User: The target is a flavin reductase from Actinomycetes.
Target sequence: MASLDAPMIVVTASDGVRIAGCLVGFSGQSSIIPTRYVVYLSKINHTYRVARRSTHLMVHFLANDQLDLARHFGELTGDETAKFDGVRWKPGPDGSTPLLTECGTHMWGRIERRHHRDGDHGAFVLAPLSTRTARDFEPLRFHDVCNLDPGHPLHEK
Starting minibinder: SKERELAKLDEELEEYQEKNRPELEKLFAEWFKNGEYTAEQLAKVKKVNAKVRKLVEAILEAEQ

Here is the predicted structure of the unmutated complex.
């Protein structure tokens, strides 16, 4: 299953006080009717703790020319506020969850369900409420991230 | 019991979200169309989300 060429996404969240965001490699559509999209957040990631207290998530599908943004959100850091320095963003539809304005392809989702699996990731099942797709969108794929610099790979998923 | 308390809170959350879903989805669609809210629209979104957040917080505390 790790050989599947999934789209790379950045998920942002807010609990009304804090904002957070991280690179996510595990996601996918889980139902057609009703439409559902699932994202998996690593339990050691600060974004996971913020998302547990959130009502909605913004899912940004990275374009193939946005590897630097993927690297930025994929680094393990202790300071979520610093992740948003140097990135263009605005408060999203809930007044707090960041919308990365560099990402023209994104989905605003209501959290319908939270699952804590036995494992290192939690699942967030989203009902898509609004979706935008950039013109001429070409997705950044998992293999694009994993193959760029073997000396400094992104830390685990 | 803790299990009964969690079930009650989950039901309250679901009921509140379902009650407010049509209005909230309409407001979000207008935000995506216009790129922003009026002050009145933003206040309404914040009010609904604040109550949802309170219920989520209560659930998280009951789980501890």

Expert: All the structures and outcomes that follow are model predictions, and none has been checked by experiment.

User: The first round is Phe28Gln. In the binder's first helix, Phe28 rests against target His56, Pro93, Trp108 and Leu129. Is the substitution positive, negative or null for affinity?

Expert: Negative, most likely, so the starting design remains the incumbent, the best so far. The model cannot place this variant reliably. A polar amide probably suits this largely nonpolar patch poorly.

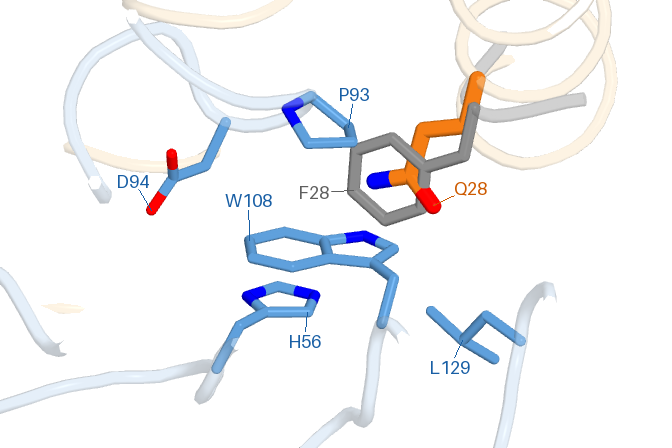
Phe28Gln beside target His56, Pro93, Trp108 and Leu129, with the old side chain gray, the new one orange and target residues blue. Here and below, any dashes link polar atoms that lie close in one sampled model; the description keeps to bonds found in a majority of the models.

User: Does Phe28His, at the same patch, raise, lower or preserve binding?

Expert: It is predicted to lower it. Histidine keeps target Pro93 and Trp108 but loses His56 and Leu129, and binder Glu25 loses its salt bridge to target Arg110. The smaller, more polar ring seems to cover the patch less well.

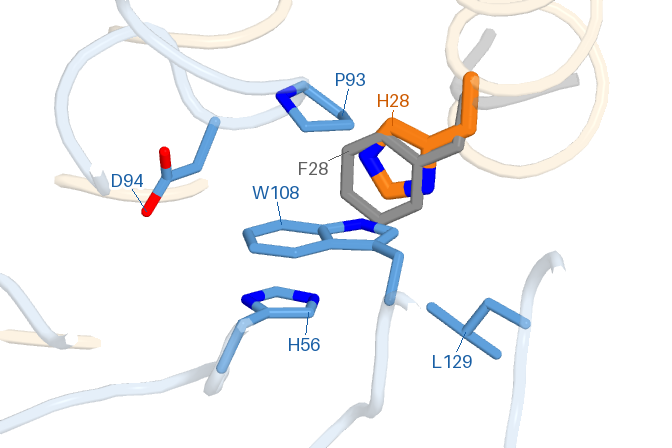
Phe28His with target His56, Pro93, Trp108 and Leu129.

User: If that phenylalanine were changed by Phe28Met, would binding suffer?

Expert: No, predicted binding improves, and this becomes the incumbent. Met28 touches target His56, Pro93, Asp94 and Trp108. The binder shifts, giving up some second-helix contacts, while its Asp10, Gln17 and Glu25 gain a salt bridge to target Arg53, contact with Thr55 and a hydrogen bond to His56, respectively. A flexible nonpolar chain may let the helix settle better than a rigid ring does.

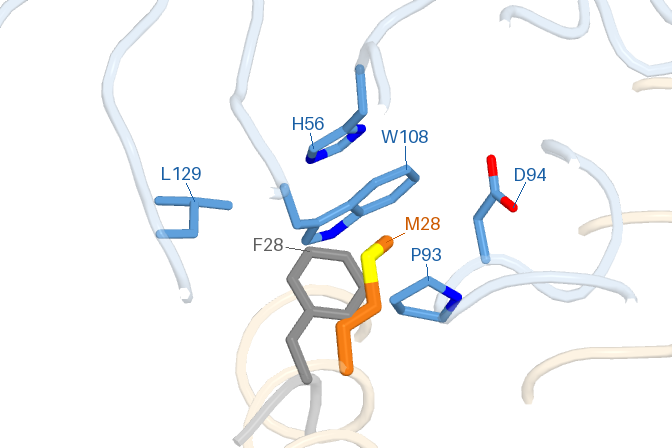
Phe28Met among target His56, Pro93, Asp94, Trp108 and Leu129.

User: In the first helix, Gln17 now touches target Thr55, and Arg21 lies against target Arg110 despite their like charges. Does Gln17Met/Arg21Trp improve binding?

Expert: No, it is expected to be far worse, and no dependable binding arrangement emerges. Two hydrophobic side chains may be ill suited to this polar region, though their effects cannot be separated.

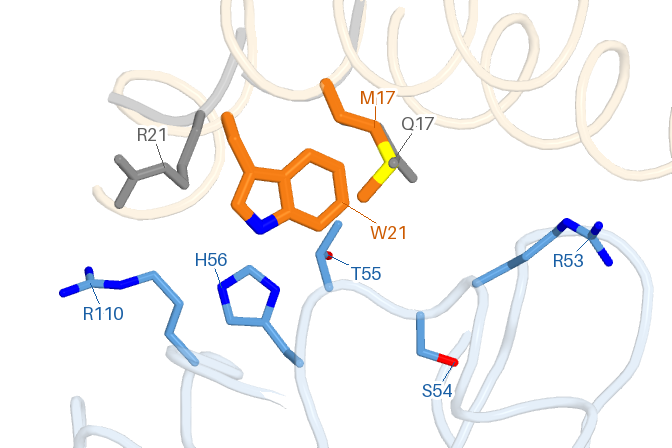
Gln17Met/Arg21Trp laid onto the incumbent's pose, near target Thr55, His56 and Arg110.

User: Binder Leu24 has no lasting target contact, while Met28 sits against target His56, Pro93, Asp94 and Trp108. What does Leu24Gln/Met28Gln do to the interaction?

Expert: It loosens the modelled interaction greatly, leaving the binder's placement uncertain. That fits the earlier result for glutamine at 28, although losing Leu24 could also weaken the binder's own fold.

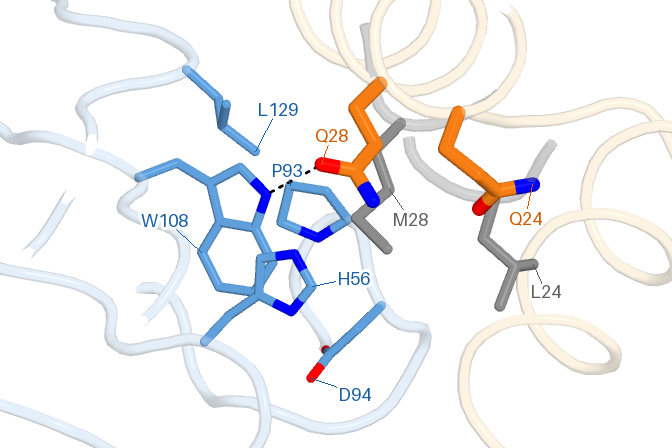
Leu24Gln/Met28Gln near target His56, Pro93 and Trp108.

User: Binder Gln17 touches target Thr55. Phe32, late in the first helix, contacts target Pro93, His106, Trp108 and Ser130 through Arg132, with a backbone hydrogen bond to Arg132. How would you rate Gln17Arg/Phe32Ile for affinity?

Expert: Positive, most likely, and both substitutions join Met28 in the new incumbent. Arg17 keeps target Thr55 and hydrogen-bonds to the backbones of Asp15 and Arg53. Ile32 lies against target Leu129 and Ser130, retaining the Arg132 bond. Binder Arg21 and Glu25 lose some contacts around target Arg110 and His56. Arginine's reach to backbone carbonyls and isoleucine's compact fit could each help, so neither gets sole credit.

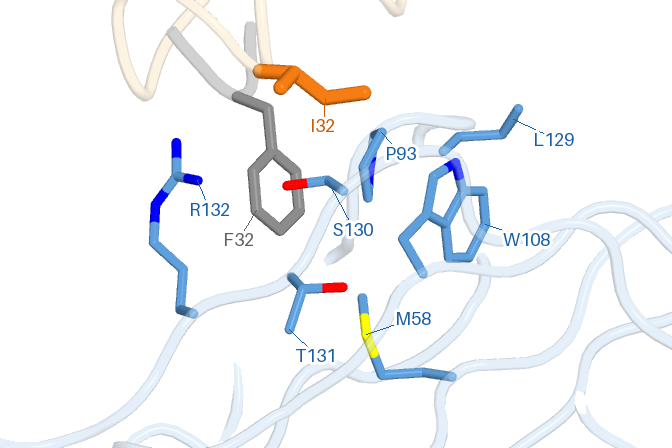
Phe32Ile with target Trp108, Leu129, Ser130 and Arg132.

User: Binder Ile32 holds those contacts, and Tyr37, in the loop between the helices, hydrogen-bonds to the backbone of target Pro93. Does Ile32Gln/Tyr37Pro raise, lower or preserve binding?

Expert: It lowers predicted binding sharply. Gln32 retains only target Ser130, Pro37 makes no persistent contact, and binder Met28 parts from target Trp108. Losing nonpolar contact and hydrogen bonds together is the likely cost, and proline may also reshape the loop.

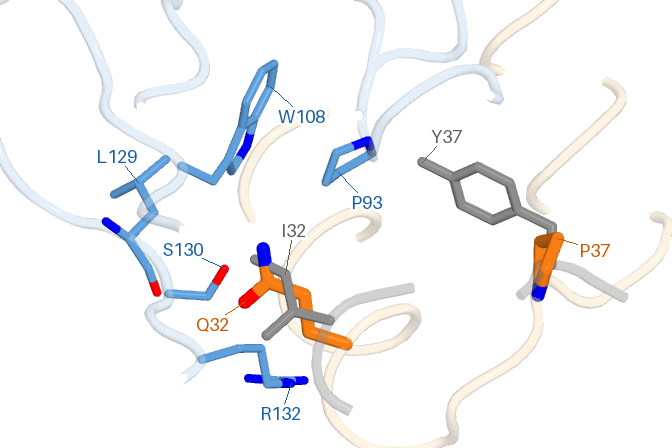
Ile32Gln/Tyr37Pro near target Pro93, Leu129, Ser130 and Arg132.

User: Binder Met28 covers the patch around target Trp108, and Ile32 meets Leu129 and Ser130. Would binding suffer with Met28Gln/Ile32Phe?

Expert: Yes, badly, by prediction. Gln28 touches target Pro93 and Trp108, even hydrogen-bonding to the latter, and Phe32 reaches Pro93, Trp108, Ser130 and Arg132. However, binder Arg17 loses target Asp15, and Leu60 loses target Val17. Every variant with Gln28 has ranked lower, suggesting a hydrogen bond cannot replace nonpolar coverage here, but Phe32 may share responsibility.

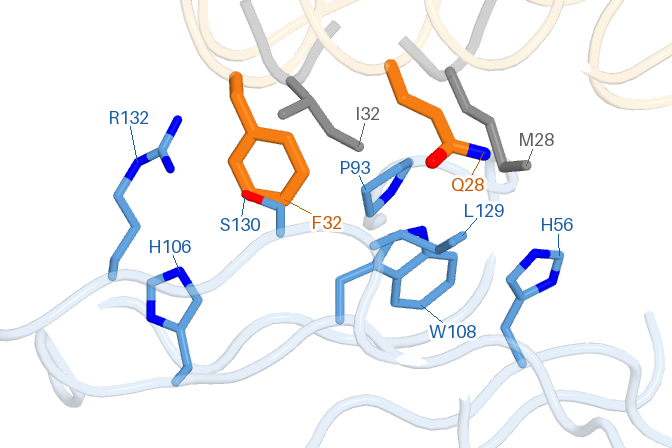
Met28Gln/Ile32Phe with target His56, Pro93, Trp108 and Ser130.

User: Asn49, in the binder's second helix, hydrogen-bonds to the backbone of target Asp94. Does Asn49Ser improve binding?

Expert: No, computed binding is much worse, and the model finds no convincing placement. Serine can form hydrogen bonds too, but it is probably too short to reach this target loop.

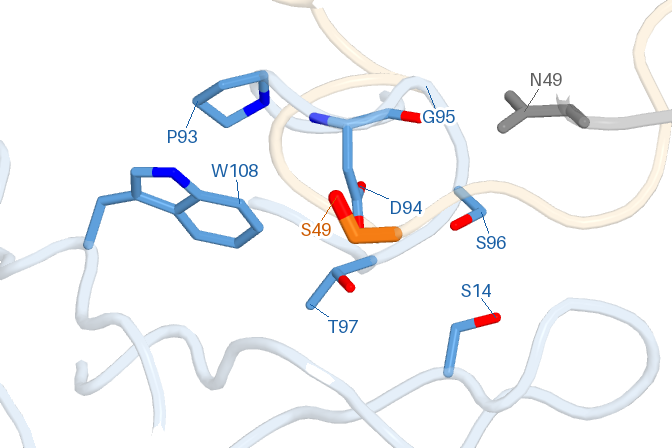
Asn49Ser laid onto the incumbent's pose, beside target Pro93, Asp94 and Gly95.

User: Binder Asp10 forms a salt bridge with target Arg53, and Ile59 in the second helix leans on that same arginine. What does Asp10Gln/Ile59Tyr do?

Expert: Nothing notable: the predicted interaction holds, and the incumbent stays. Both new residues hydrogen-bond to target Arg53, and Tyr59 also lies against it. Binder Glu36 gains a salt bridge to target Lys90, while Arg17 loses its bond to target Asp15. These and other exchanges apparently balance out.

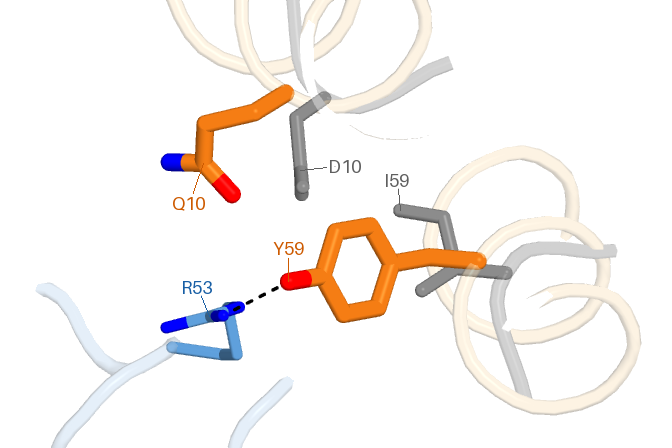
Asp10Gln/Ile59Tyr around target Arg53.

User: Binder Glu25 only grazes target Arg110, while Glu63, near the binder's end, forms a salt bridge with target Arg53. Is Glu25Gln/Glu63Tyr positive, negative or null?

Expert: Strongly negative, most likely. Neither new residue keeps a stable contact, and the binder moves. Removing two negative charges near target arginines may weaken the attraction, but the contribution of each is unknown.

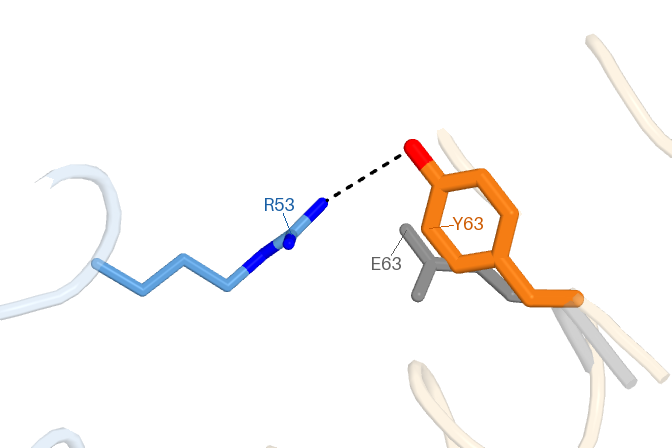
Glu63Tyr and target Arg53.

User: Binder Ile32 meets target Leu129 and Ser130 and has the backbone bond to Arg132. Does Ile32Ala raise, lower or preserve binding?

Expert: It lowers it greatly in the prediction. Ala32 holds none of those contacts, and a new one between binder Val45 and target Asp94 does not compensate. Side-chain bulk probably seats this end of the helix so that the backbone bond can form.

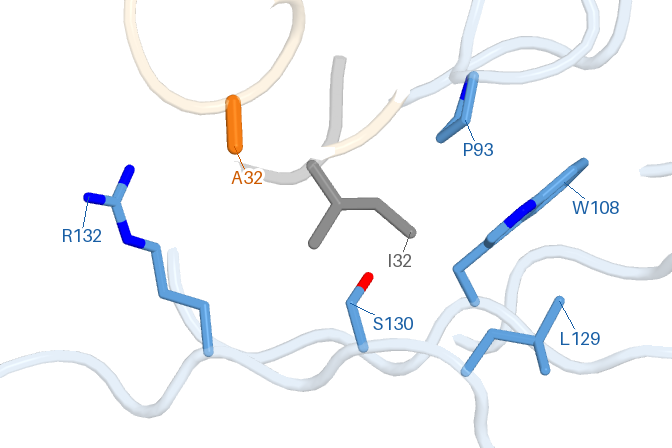
Ile32Ala facing target Leu129, Ser130 and Arg132.

User: If the same isoleucine were changed by Ile32His, would binding suffer?

Expert: Yes, it is expected to. His32 hydrogen-bonds to target Ser130 and Arg132 but misses Leu129. The binder shifts, breaking Asp10's salt bridge and Arg17's backbone bonds and bringing Arg17 near the like-charged target Arg110. Local polar gains seem to cost the alignment farther along the helix.

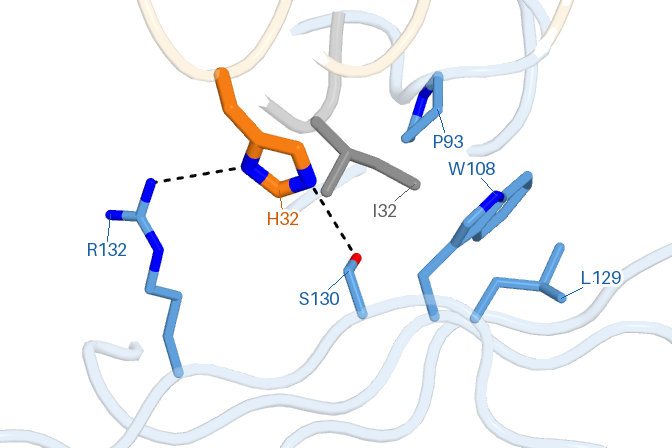
Ile32His facing target Leu129, Ser130 and Arg132.

User: In the second helix, Glu57 touches target Val17, and Leu60 touches target Val17 and Arg18. Does Glu57Asp/Leu60Ile improve binding?

Expert: No, modelled binding is far worse. The binder repositions, with Asp57 forming a salt bridge to target Arg53 and Ile60 only brushing target Arg52 and Arg53. Binder Asp10's salt bridge and Arg17's backbone bonds disappear. Though chemically conservative, the substitutions alter length and branching, which may spoil the fit over target Val17.

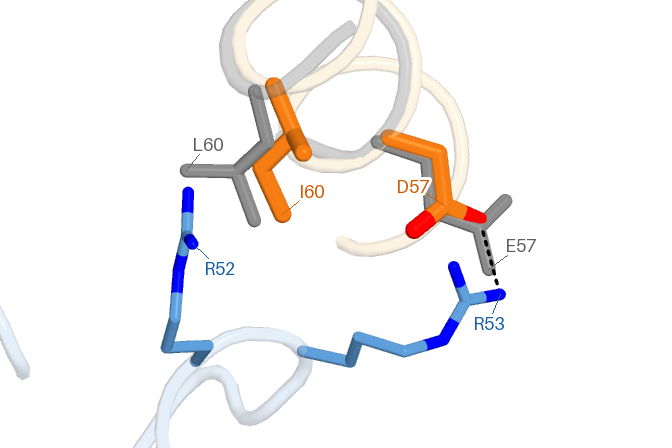
Glu57Asp/Leu60Ile near target Arg52 and Arg53, with the earlier binder laid onto the new pose.

User: The binder's own Arg53, in its second helix, makes only glancing contact with target Gly16 and Val17. What does Arg53Tyr do to the interaction?

Expert: It is predicted to loosen it severely, with no trustworthy placement for the binder. Such faint contacts do not explain so large a loss.

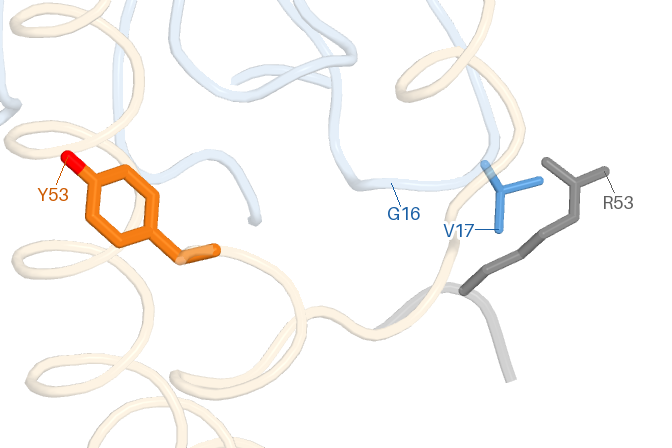
Binder Arg53Tyr laid onto the incumbent's pose, beside target Gly16 and Val17.

User: Tyr37 in the binder's loop hydrogen-bonds to the backbone of target Pro93. How would you rate Tyr37Phe for affinity?

Expert: Very negative, most likely. Phe37 still touches target Pro93 but cannot make the bond. The binder shifts, and although its Trp31 gains a backbone bond to target Pro91, Asp10's salt bridge and Arg17's backbone bonds are lost. Since only a hydroxyl is removed, that group appears to help fix the whole orientation.

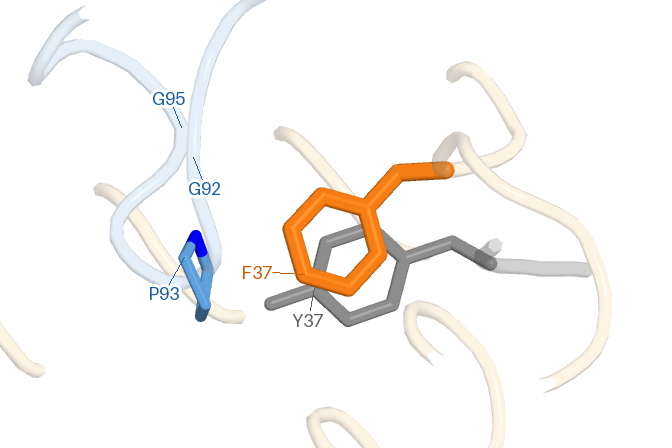
Tyr37Phe beside target Gly92, Pro93 and Gly95.

User: Binder Glu63 has its salt bridge to target Arg53. Does Glu63His raise, lower or preserve binding?

Expert: It roughly preserves predicted binding, so the incumbent stands. His63 just skims target Arg53, and binder Arg17 loses its bond to target Asp15, while Val45 replaces Met28 against target Asp94. This terminal salt bridge looks dispensable, so its loss alone probably does not account for the Glu25Gln/Glu63Tyr result.

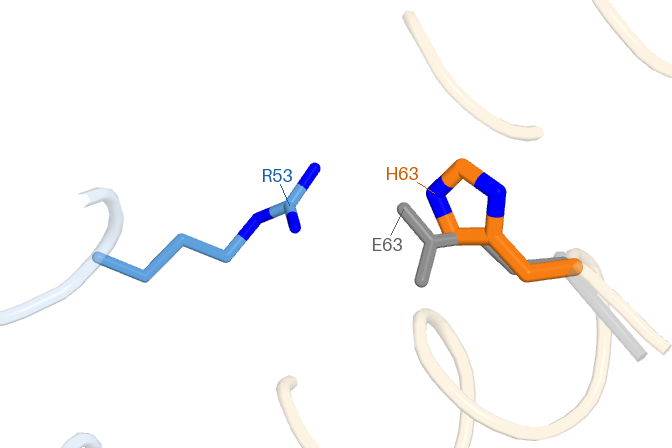
Glu63His and target Arg53.

User: Binder Arg21 sits near target Arg110, positive beside positive. If Arg21Tyr were made, would binding suffer?

Expert: Yes, computed binding suffers heavily. Tyr21 settles against target Arg110, but the binder moves, again losing Asp10's salt bridge and Arg17's backbone bonds. An aromatic ring here may pull the helix out of register, which would also fit the variant containing Trp21. Removing an apparent repulsion need not help.

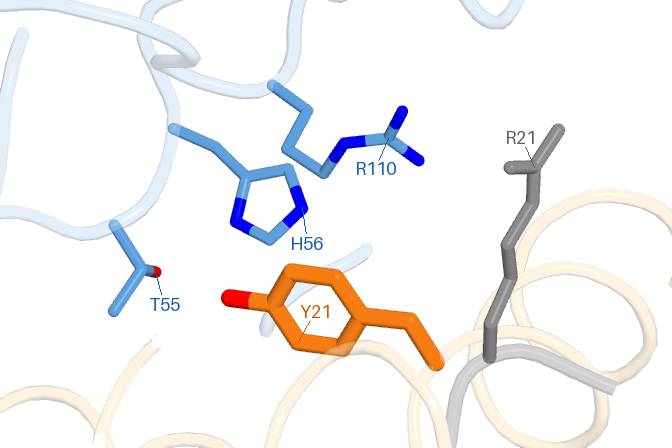
Arg21Tyr near target Thr55, His56 and Arg110, with the earlier binder laid onto the new pose.

User: Binder Asp10 pairs with target Arg53, and Lys46 in the second helix has no regular target contact. Does Asp10Glu/Lys46Gln improve binding?

Expert: No, it is predicted to be roughly neutral, and is not carried forward. Glu10 keeps the salt bridge, and Gln46 stays clear of the target. The flexible arginine can presumably accommodate either acid.

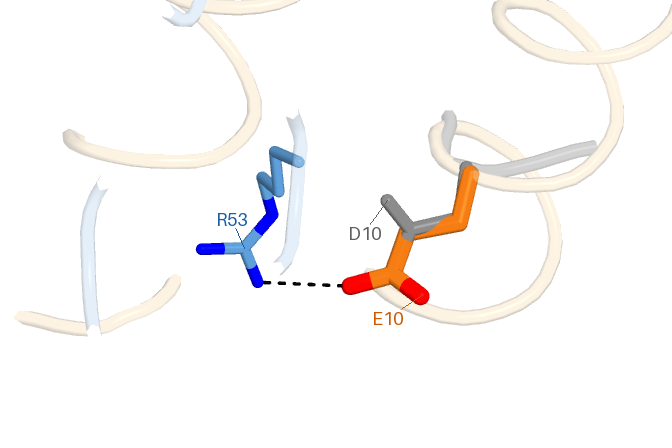
Asp10Glu and target Arg53.

User: Which design is best overall, and what does this target want from a binder?

Expert: The best carries Gln17Arg/Phe28Met/Phe32Ile. It ranks far above the start, with a confidently predicted interface.
Final sequence: SKERELAKLDEELEEYREKNRPELEKLMAEWIKNGEYTAEQLAKVKKVNAKVRKLVEAILEAEQ

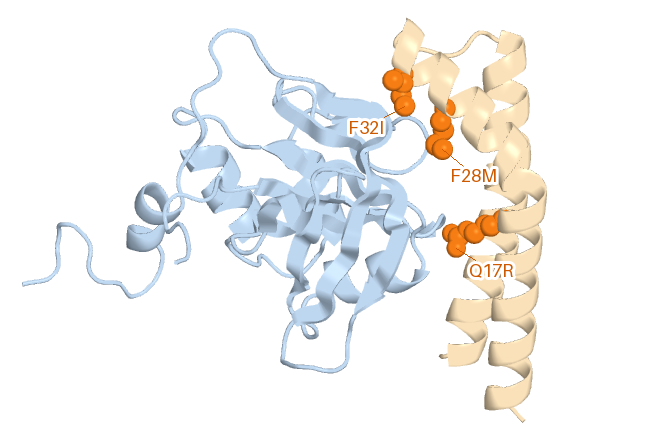
The final complex, with the target pale blue, the binder pale orange and the side chains that differ from the start as orange spheres.

The predictions favor a nonpolar center on the binder's first helix: flexible Met28 against target His56, Pro93 and Trp108, Trp31 over Gly92 and Pro93, and Ile32 against Leu129 and Ser130. Glutamine or histidine at 28, and alanine or histidine at 32, are disfavored.

Around that center, they favor side chains that can hydrogen-bond to the target's backbone: Tyr37 with its hydroxyl to Pro93, Asn49 to Asp94, and Arg17 to Asp15 and Arg53, though Arg17's benefit is never separated from Ile32's. They also favor keeping Glu57 and Leu60 over target Val17. Binder positions 10, 59 and 63, around target Arg53, accept some polar alternatives without gain.

They argue against replacing binder Arg21 or Arg53 with an aromatic residue, and against trading the overall alignment for a local contact, since several variants with weaker predicted binding gain a new interaction while losing those of Asp10 and Arg17.